A helical surface that puts oily side chains next to a run of glutamates poses two chemical problems at once: a binder has to shelter the first from water without stranding the charges of the second. The target here is a DUF2059 domain-containing protein from candidate-phyla bacteria, and the binder is an antibody Fv. All structures and binding outcomes below come from computation, not measurement.

Target: MDIDYSKIEAELVEELALAGLPQPKREELLGKMLEALLKRIFMDTMERLGEKGMTEYESLIETEPSEAAVGKFLEEHIPNYGAFVQDIVDQFKKDIKAVAA

Starting antibody: VH: EVQLQESGPSLVKPSQTLSLTCSVTGDSITYSFWSWIRKFPGNKLEYMGYIYLFDFTRYHPSLKSRISITRDTSKNQYYLQLNSVTTEDTATYYCASRLLAVWGAGTTVTVSS VL: DIVLTQSPATLSVTPGDSVSLSCRASQSISDYLHWYQQKSHESPRLLIKYATESVSGIPSRFSGSGSGTDFTLSINSVETEDFGMYFCQQSHSLPRTFGGGTKLEIK

Predicted starting complex, target first:
Amino acid sequence: MDIDYSKIEAELVEELALAGLPQPKREELLGKMLEALLKRIFMDTMERLGEKGMTEYESLIETEPSEAAVGKFLEEHIPNYGAFVQDIVDQFKKDIKAVAA
Amino acid sequence: EVQLQESGPSLVKPSQTLSLTCSVTGDSITYSFWSWIRKFPGNKLEYMGYIYLFDFTRYHPSLKSRISITRDTSKNQYYLQLNSVTTEDTATYYCASRLLAVWGAGTTVTVSS
Amino acid sequence: DIVLTQSPATLSVTPGDSVSLSCRASQSISDYLHWYQQKSHESPRLLIKYATESVSGIPSRFSGSGSGTDFTLSINSVETEDFGMYFCQQSHSLPRTFGGGTKLEIK
């Protein structure tokens, strides 16, 4: 499953009322939030893979695989990976909104 | 061509922290796995751990309470800290790329009073 | 921890001999076994990855075989530059572990 970063960015701009910021500041803030989200997705994915899954992931990445090959690997090890990621995105947005409130 | 070079002290006193630097040239450290390994007197090798994307680390379980691997991608360097060293930590320390395909030259660290 | 037992501890041979070095794992590691050479005063060098896969720049006289628990590094017609230590290393489970090494020395 492909993560729709443009959609997530649009949602963050709307939900956190970032449109009032100068464009350079808005883009900097969105970049930092997306990096934090990607880190959270990565860390939670590694935890879910477990020790054996992490070792197999290491071996796969060594081959410089296509995005499709990585997606297939993740889906095989984490059934319904798209839903797994969406839950992380939803929780991330909730956490950000709670801090901003 | 990827090259790795260790640097740091050659002598550390017991109970102190061992700190080493690995400088990497020829590739960015951002998107790959970077390892620390040590070789004890008697030719015994021990895989200590690695650092990866987003500062993700995995460590040898016996070292987990004392080891820290960190990095500075702007300097293309990664680091080893080993706390509370004893004479049993005397070894030659190597940094290495993923799959341990490319190794640094090694730096010998003696832990002694 | 997965224990890798290498045998023999020392092999004394004449250049031109063909040799086999053994690595045995305490439990199955599939093909996650790698071979390294370390000559005196040098860093280790990767020879064979994933039990049987060749590595670019390594002479074809080096080959690997095995899977599961029993692995072999073969050197056809040993050359004088081949003398040194040989290590196996597994990447199947954490902690990654090394064998104790085999010293290949001139007879």

Numbering is sequential along each chain. Antibody residues are marked heavy or light, and unmarked residues are the target's. Each mutant is built on and compared with the incumbent, the best design so far.

At the start, heavy Y52, F54 and F56 in CDR-H2 cover a largely nonpolar patch around F42. Heavy R58 forms a salt bridge with E51, and light R96 forms one with E58.

## Mutant 1

Is the heavy Y50R, light R96I mutant predicted to be the better binder? No, it is predicted to be far worse, and the starting design stays.

Heavy Y50 only grazes E58, while light R96 pairs with its charge. The mutant cannot be placed reliably on the target. Isoleucine cannot form that salt bridge, and the new arginine apparently does not compensate, though either substitution could be responsible.

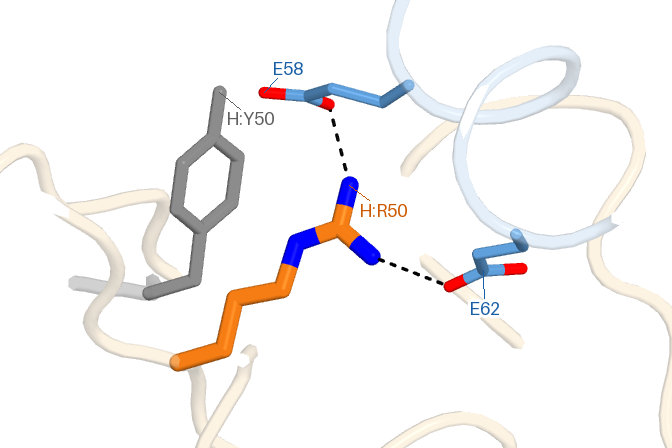
Heavy Y50R near E58 and E62, with the old side chain gray, the new one orange and target residues blue. In every panel, a dashed line is a polar contact in that particular model; the discussion ignores those that don't recur across predictions.

## Mutant 2

Would heavy F56I with light L94N be a gain or a loss for binding? A predicted loss.

Heavy F56 lies against M43, M46 and M54, whereas light L94 hardly reaches E51. No dependable complex emerges. Flexible methionines mould well around an aromatic face, which the smaller, branched isoleucine may fail to replace.

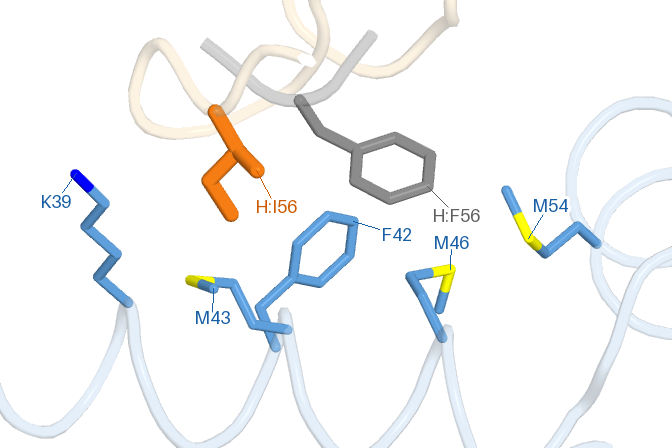
Heavy F56I among F42, M43, M46 and M54.

## Mutant 3

Could you say whether heavy F54T with light H92N favors binding? It is predicted to be strongly unfavorable.

Heavy F54 rests on L38, K39 and F42, and light H92 has no lasting contact. The mutant's position is uncertain, but trading a broad ring for a small polar side chain is the likelier cause.

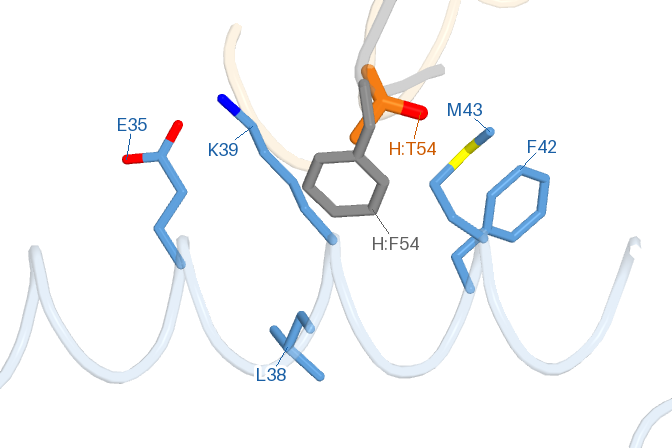
Heavy F54T near L38, K39 and F42.

## Mutant 4

Is this binder improved by heavy L53I and heavy L99G? The prediction says so, and this mutant becomes the incumbent.

Heavy I53 sits against F42, which the leucine only brushed. Heavy position 99, in CDR-H3, skims E62 both before and after. The antibody also shifts: heavy R58 gains a hydrogen bond to T55 and contact with E58, and heavy R98 reaches E64. Heavy Y52 leaves Y57, light Y50 loses its hydrogen bond to S59, and light R96 loses its bridge to E58. Removing the leucine's bulk may allow this resettling, but the two substitutions cannot be credited separately.

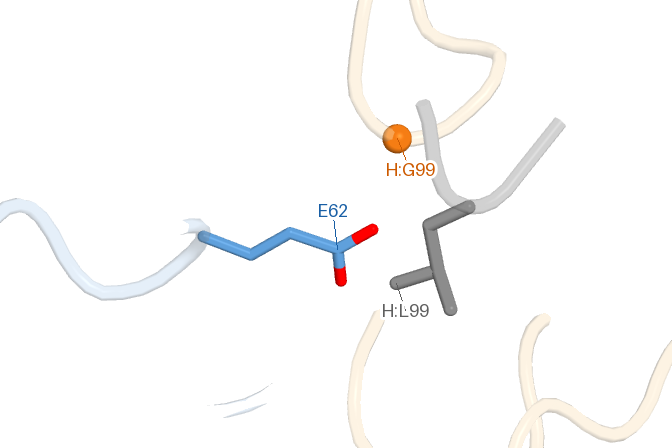
Heavy L99G beside E62.

## Mutant 5

Is the mutant with heavy Y52W, D55W and G99R predicted to bind better? No, far worse.

In the incumbent, heavy Y52 touches F42, heavy D55 has no regular partner, and heavy G99 is at the edge of E62. All three side chains grow, and no credible binding position is found. Crowding is a plausible explanation.

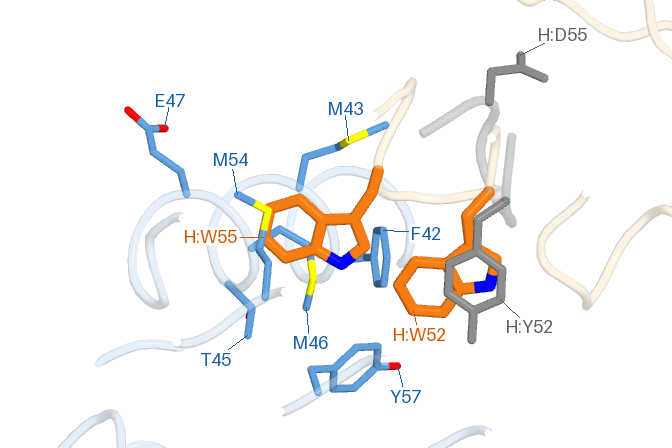
Heavy Y52W and D55W, overlaid on the earlier design's pose, near F42, M46 and Y57.

## Mutant 6

Would heavy Y52F and F54V together be a gain or a loss? A large predicted loss.

Both original rings contact F42, and the mutant's placement is unreliable. Heavy position 52 loses just a hydroxyl, while heavy position 54 loses the ring that also covers L38 and K39. The latter looks more costly, although this pair cannot prove it.

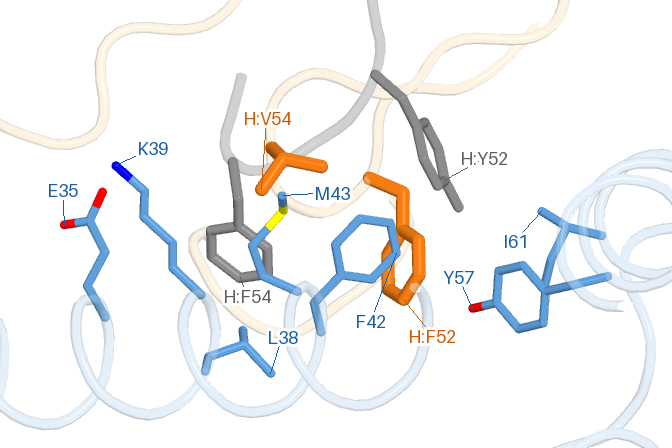
Heavy F54V and Y52F near L38, K39, F42 and Y57.

## Mutant 7

Is heavy Y31K with light S91D a favorable change? No, it is predicted to be unfavorable.

Heavy position 31 makes no consistent contact either way. Light S91 brushes T55 and S59, and the aspartate brushes only S59. Heavy Y52 regains Y57 and light R96 regains its bridge to E58, so the contacts do not explain the decline. An added negative charge may be unwelcome near this acidic helix.

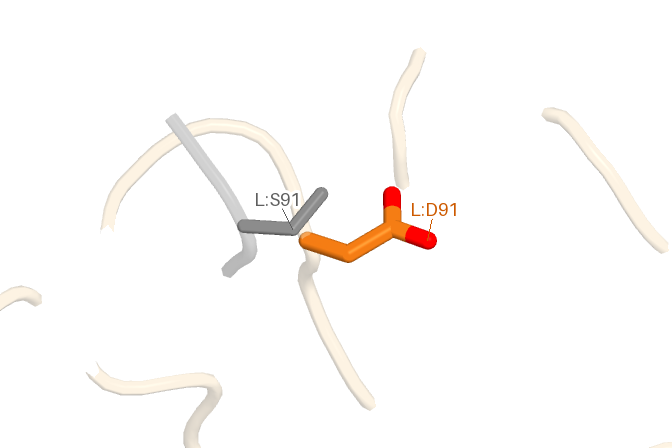
Light S91D, with no target residue close enough to be drawn.

## Mutant 8

Do heavy R58I, heavy R98K and light L94F improve the binder? It appears not; predicted binding worsens.

Heavy R58 forms salt bridges with E51 and E58, hydrogen-bonds to T55 and the E51 backbone, and lies against M54 and E58. Isoleucine keeps only the M54 contact. Heavy K98 retains the bridge to E64 but loses the arginine's packing on E62 and E64, and light position 94 remains marginal. Heavy Y52 regains Y57, but the lost polar network probably matters more.

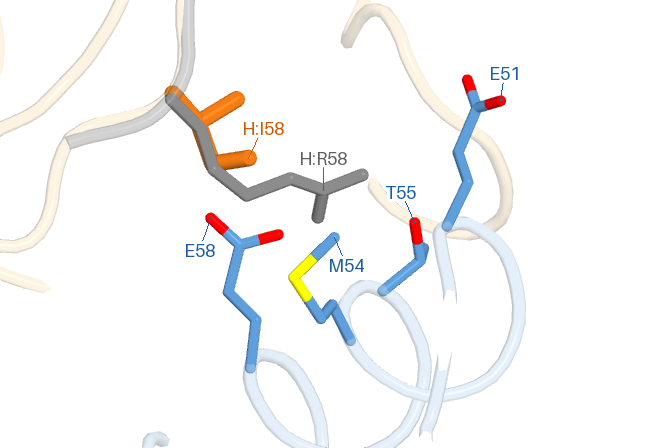
Heavy R58I facing E51, M54, T55 and E58.

## Mutant 9

Is the heavy F33I, light I29V, light Y32K mutant predicted to be the better binder? Yes, and it takes over as the incumbent.

Heavy I33, in CDR-H1, keeps the phenylalanine's contact with I61 but gives up E58, and heavy Y52 now reaches I61 too. In CDR-L1, light K32 touches S59 as the tyrosine did, and light position 29 stays off the target. A closer fit around I61 or extra positive charge near the glutamates could each contribute.

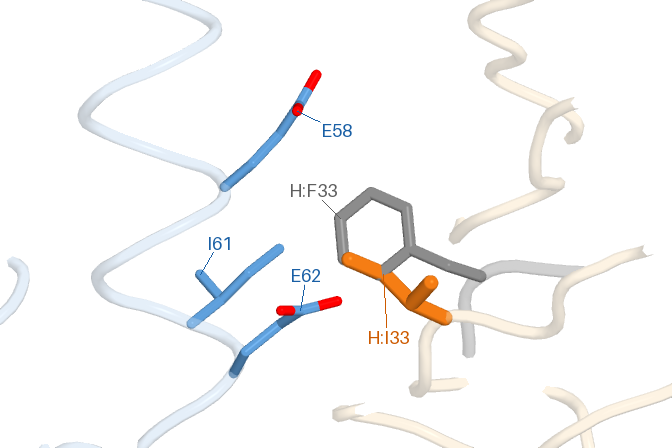
Heavy F33I near E58, I61 and E62.

## Mutant 10

Would heavy F54N with heavy R98K be a gain or a loss? A large loss is predicted.

Heavy K98 preserves the arginine's contacts with E62 and E64, including the E64 salt bridge. Heavy N54 keeps K39 but loses L38 and F42. This points to the missing ring, since a small amide is a poor cover for nonpolar surface.

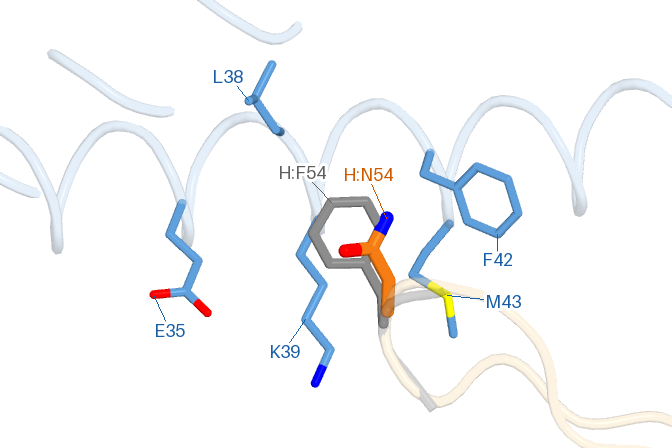
Heavy F54N near L38, K39 and F42.

## Mutant 11

Are light Y50T, S91Q and R96Y favorable for binding? Together they are predicted to be neutral, so the incumbent stays.

Light position 50 loses contact with T63, light position 91 loses a backbone hydrogen bond to S59, and light K32 leaves S59. Light R96, by now paired with E62, gives way to a tyrosine that hydrogen-bonds to E58. Heavy I33 gains E58, and heavy G99 gains a backbone hydrogen bond to E62. These exchanges seem to balance.

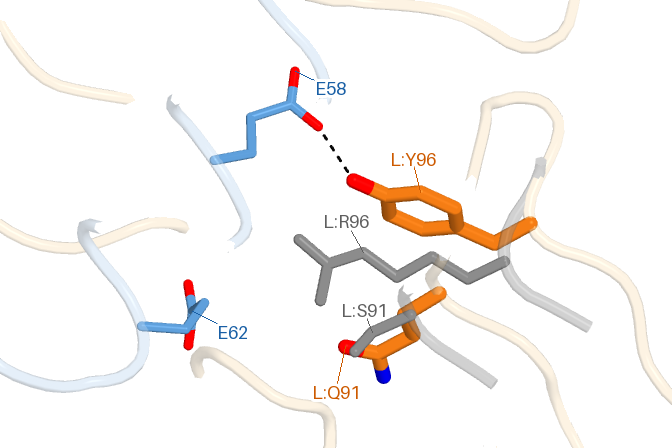
Light R96Y and S91Q near E58 and E62.

## Mutant 12

Is the binder improved by heavy S32G and light R96K? It appears not; predicted binding is about the same, and neither is kept.

Heavy position 32 has no stable contact before or after. Light K96 reproduces the arginine's salt bridge with E62, suggesting that either cation can serve.

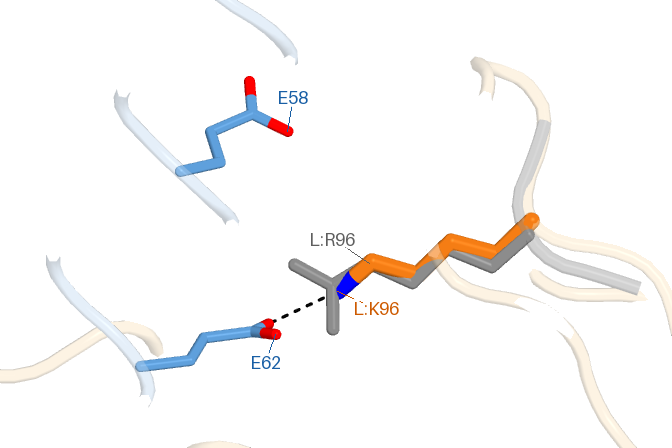
Light R96K near E58 and E62.

## Mutant 13

Is the mutant with heavy Y52V, F54V and R98Q predicted to bind better? No, much worse.

Heavy Y52 spans F42, Y57 and I61, heavy F54 covers L38, K39 and F42, and heavy R98 pairs with E64. Two rings and a charge disappear at once, and no trustworthy complex results, so the blame cannot be divided.

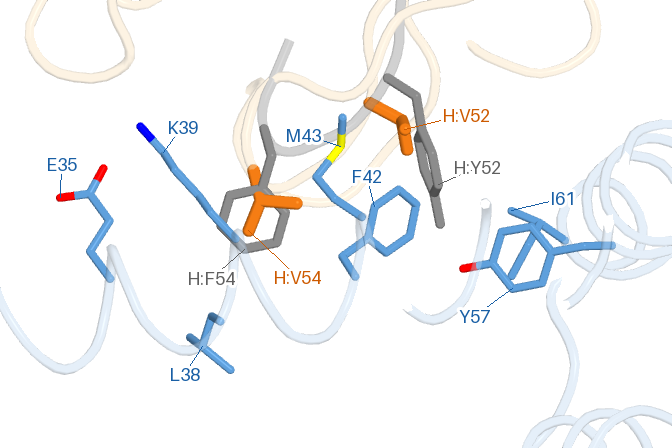
Heavy F54V and Y52V near L38, F42, Y57 and I61.

## Mutant 14

Would heavy T30E with light L94F be a gain or a loss? A predicted gain, making this the new incumbent.

Heavy position 30 has no steady partner as either residue. Light F94, in CDR-L3, grazes E58 as well as the T55 that leucine brushed. Elsewhere, light Y50 gains a hydrogen bond to E62. That bond may help, but the contacts at the substituted positions explain little.

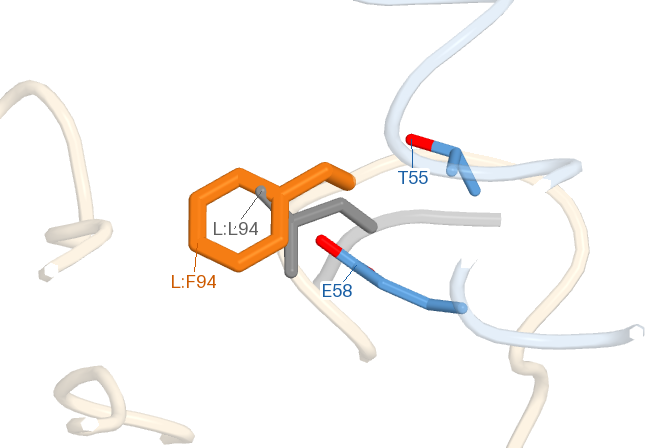
Light L94F near T55 and E58.

## Mutant 15

Could you say whether heavy Y52H, F54L and R58K favor binding? They are predicted to be very unfavorable.

The mutant has no convincing placement. Histidine and leucine offer less surface to the F42 patch than the original rings. Lysine keeps the charge of heavy R58 but lacks the forked guanidinium that engages E51, T55 and E58 together. Any of these could matter.

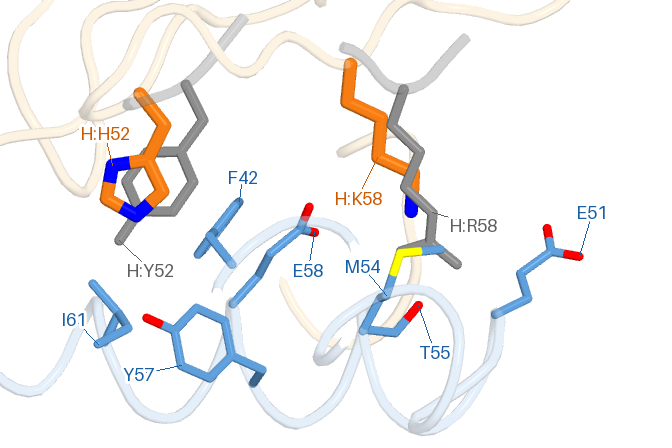
Heavy R58K and Y52H near F42, E51, T55, Y57 and E58.

## Mutant 16

Do heavy I53S and F54I improve the binder? It appears not; predicted binding worsens sharply.

Heavy S53 loses the isoleucine's contact with F42. Heavy I54 still touches K39 and F42 but no longer reaches L38. Less of the patch is covered, which suggests that reach matters as well as oiliness.

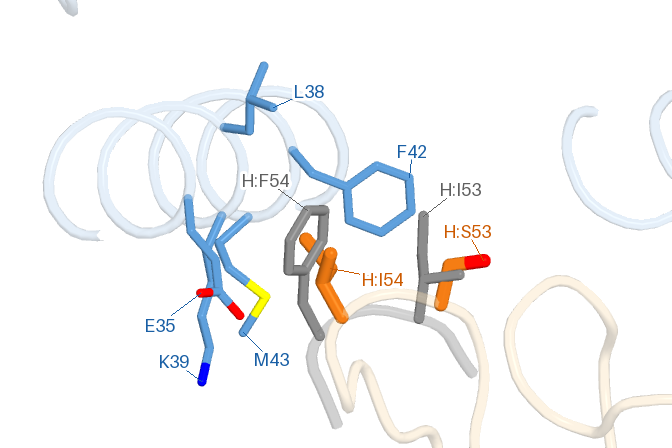
Heavy F54I and I53S near L38, K39 and F42.

## Mutant 17

Is the heavy I53H, heavy F56I mutant predicted to be the better binder? No, it is predicted to be far worse.

Heavy H53 keeps F42, adds Y57 and I61, and hydrogen-bonds to Y57. Heavy I56 keeps F42 and M43 but drops M46 and M54. Heavy Y52 gains E58 and light Y50 gains T63, while hydrogen bonds from heavy R58 to the E51 backbone and from light Y50 to E62 vanish. The new contacts apparently cannot repay these losses, or the cost of placing a polar ring in a nonpolar patch.

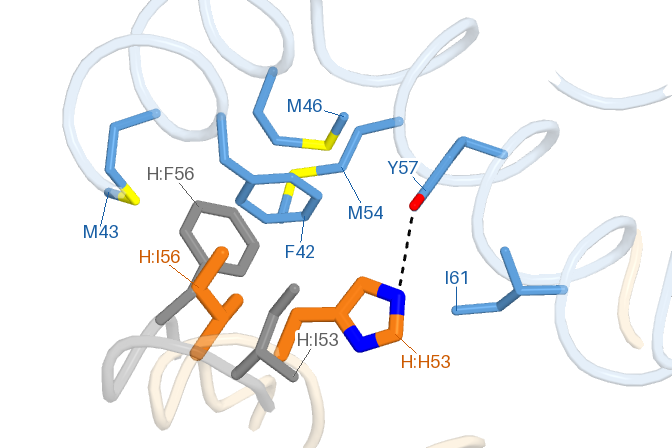
Heavy F56I and I53H near F42, M46, M54 and Y57.

## Mutant 18

Would heavy R58Y with heavy G99H be a gain or a loss? A large predicted loss.

No reliable complex is obtained. Tyrosine cannot reproduce the salt bridges from heavy R58 to E51 and E58, and histidine adds bulk where heavy G99 skims E62. Either might unseat the antibody.

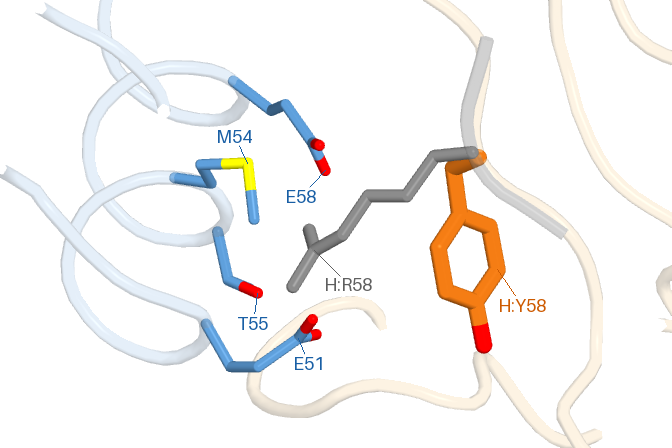
Heavy R58Y, overlaid on the earlier design's pose, near E51, M54, T55 and E58.

## The overall best

The best design is mutant 14, which carries heavy T30E, F33I, L53I and L99G with light I29V, Y32K and L94F. It is predicted to bind far better than the starting antibody, and its interface is modelled with confidence.

Final antibody: VH: EVQLQESGPSLVKPSQTLSLTCSVTGDSIEYSIWSWIRKFPGNKLEYMGYIYIFDFTRYHPSLKSRISITRDTSKNQYYLQLNSVTTEDTATYYCASRGLAVWGAGTTVTVSS VL: DIVLTQSPATLSVTPGDSVSLSCRASQSVSDKLHWYQQKSHESPRLLIKYATESVSGIPSRFSGSGSGTDFTLSINSVETEDFGMYFCQQSHSFPRTFGGGTKLEIK

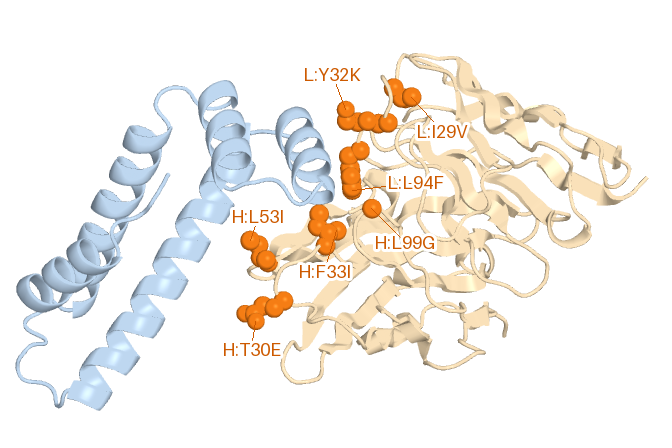
The final complex, with the target pale blue, the binder pale orange and side chains that differ from the start as orange spheres.

## What this target wants

The predictions favor broad aromatic cover over the nonpolar patch: heavy F54 on L38, K39 and F42, heavy F56 on F42 and the three methionines, and heavy Y52 on F42, Y57 and I61. Heavy I53 and I33 fill in beside them. Every mutant that replaces one of these three rings fares worse, although each also carries other substitutions.

Along the acidic stretch, the predictions favor cations and hydrogen-bond donors. Heavy R58 engages E51, T55 and E58, and no mutant replacing it holds up. Heavy R98 pairs with E64, heavy Y50 bonds to E58, and light Y50 and R96 meet E62. The light side looks more forgiving, with lysine or tyrosine tolerated at light position 96 in the combinations tried.

The changes to avoid, by these predictions, are smaller or more polar side chains over the F42 patch, loss of the arginine at heavy position 58, and possibly bulk at heavy position 99 or an acid at light position 91.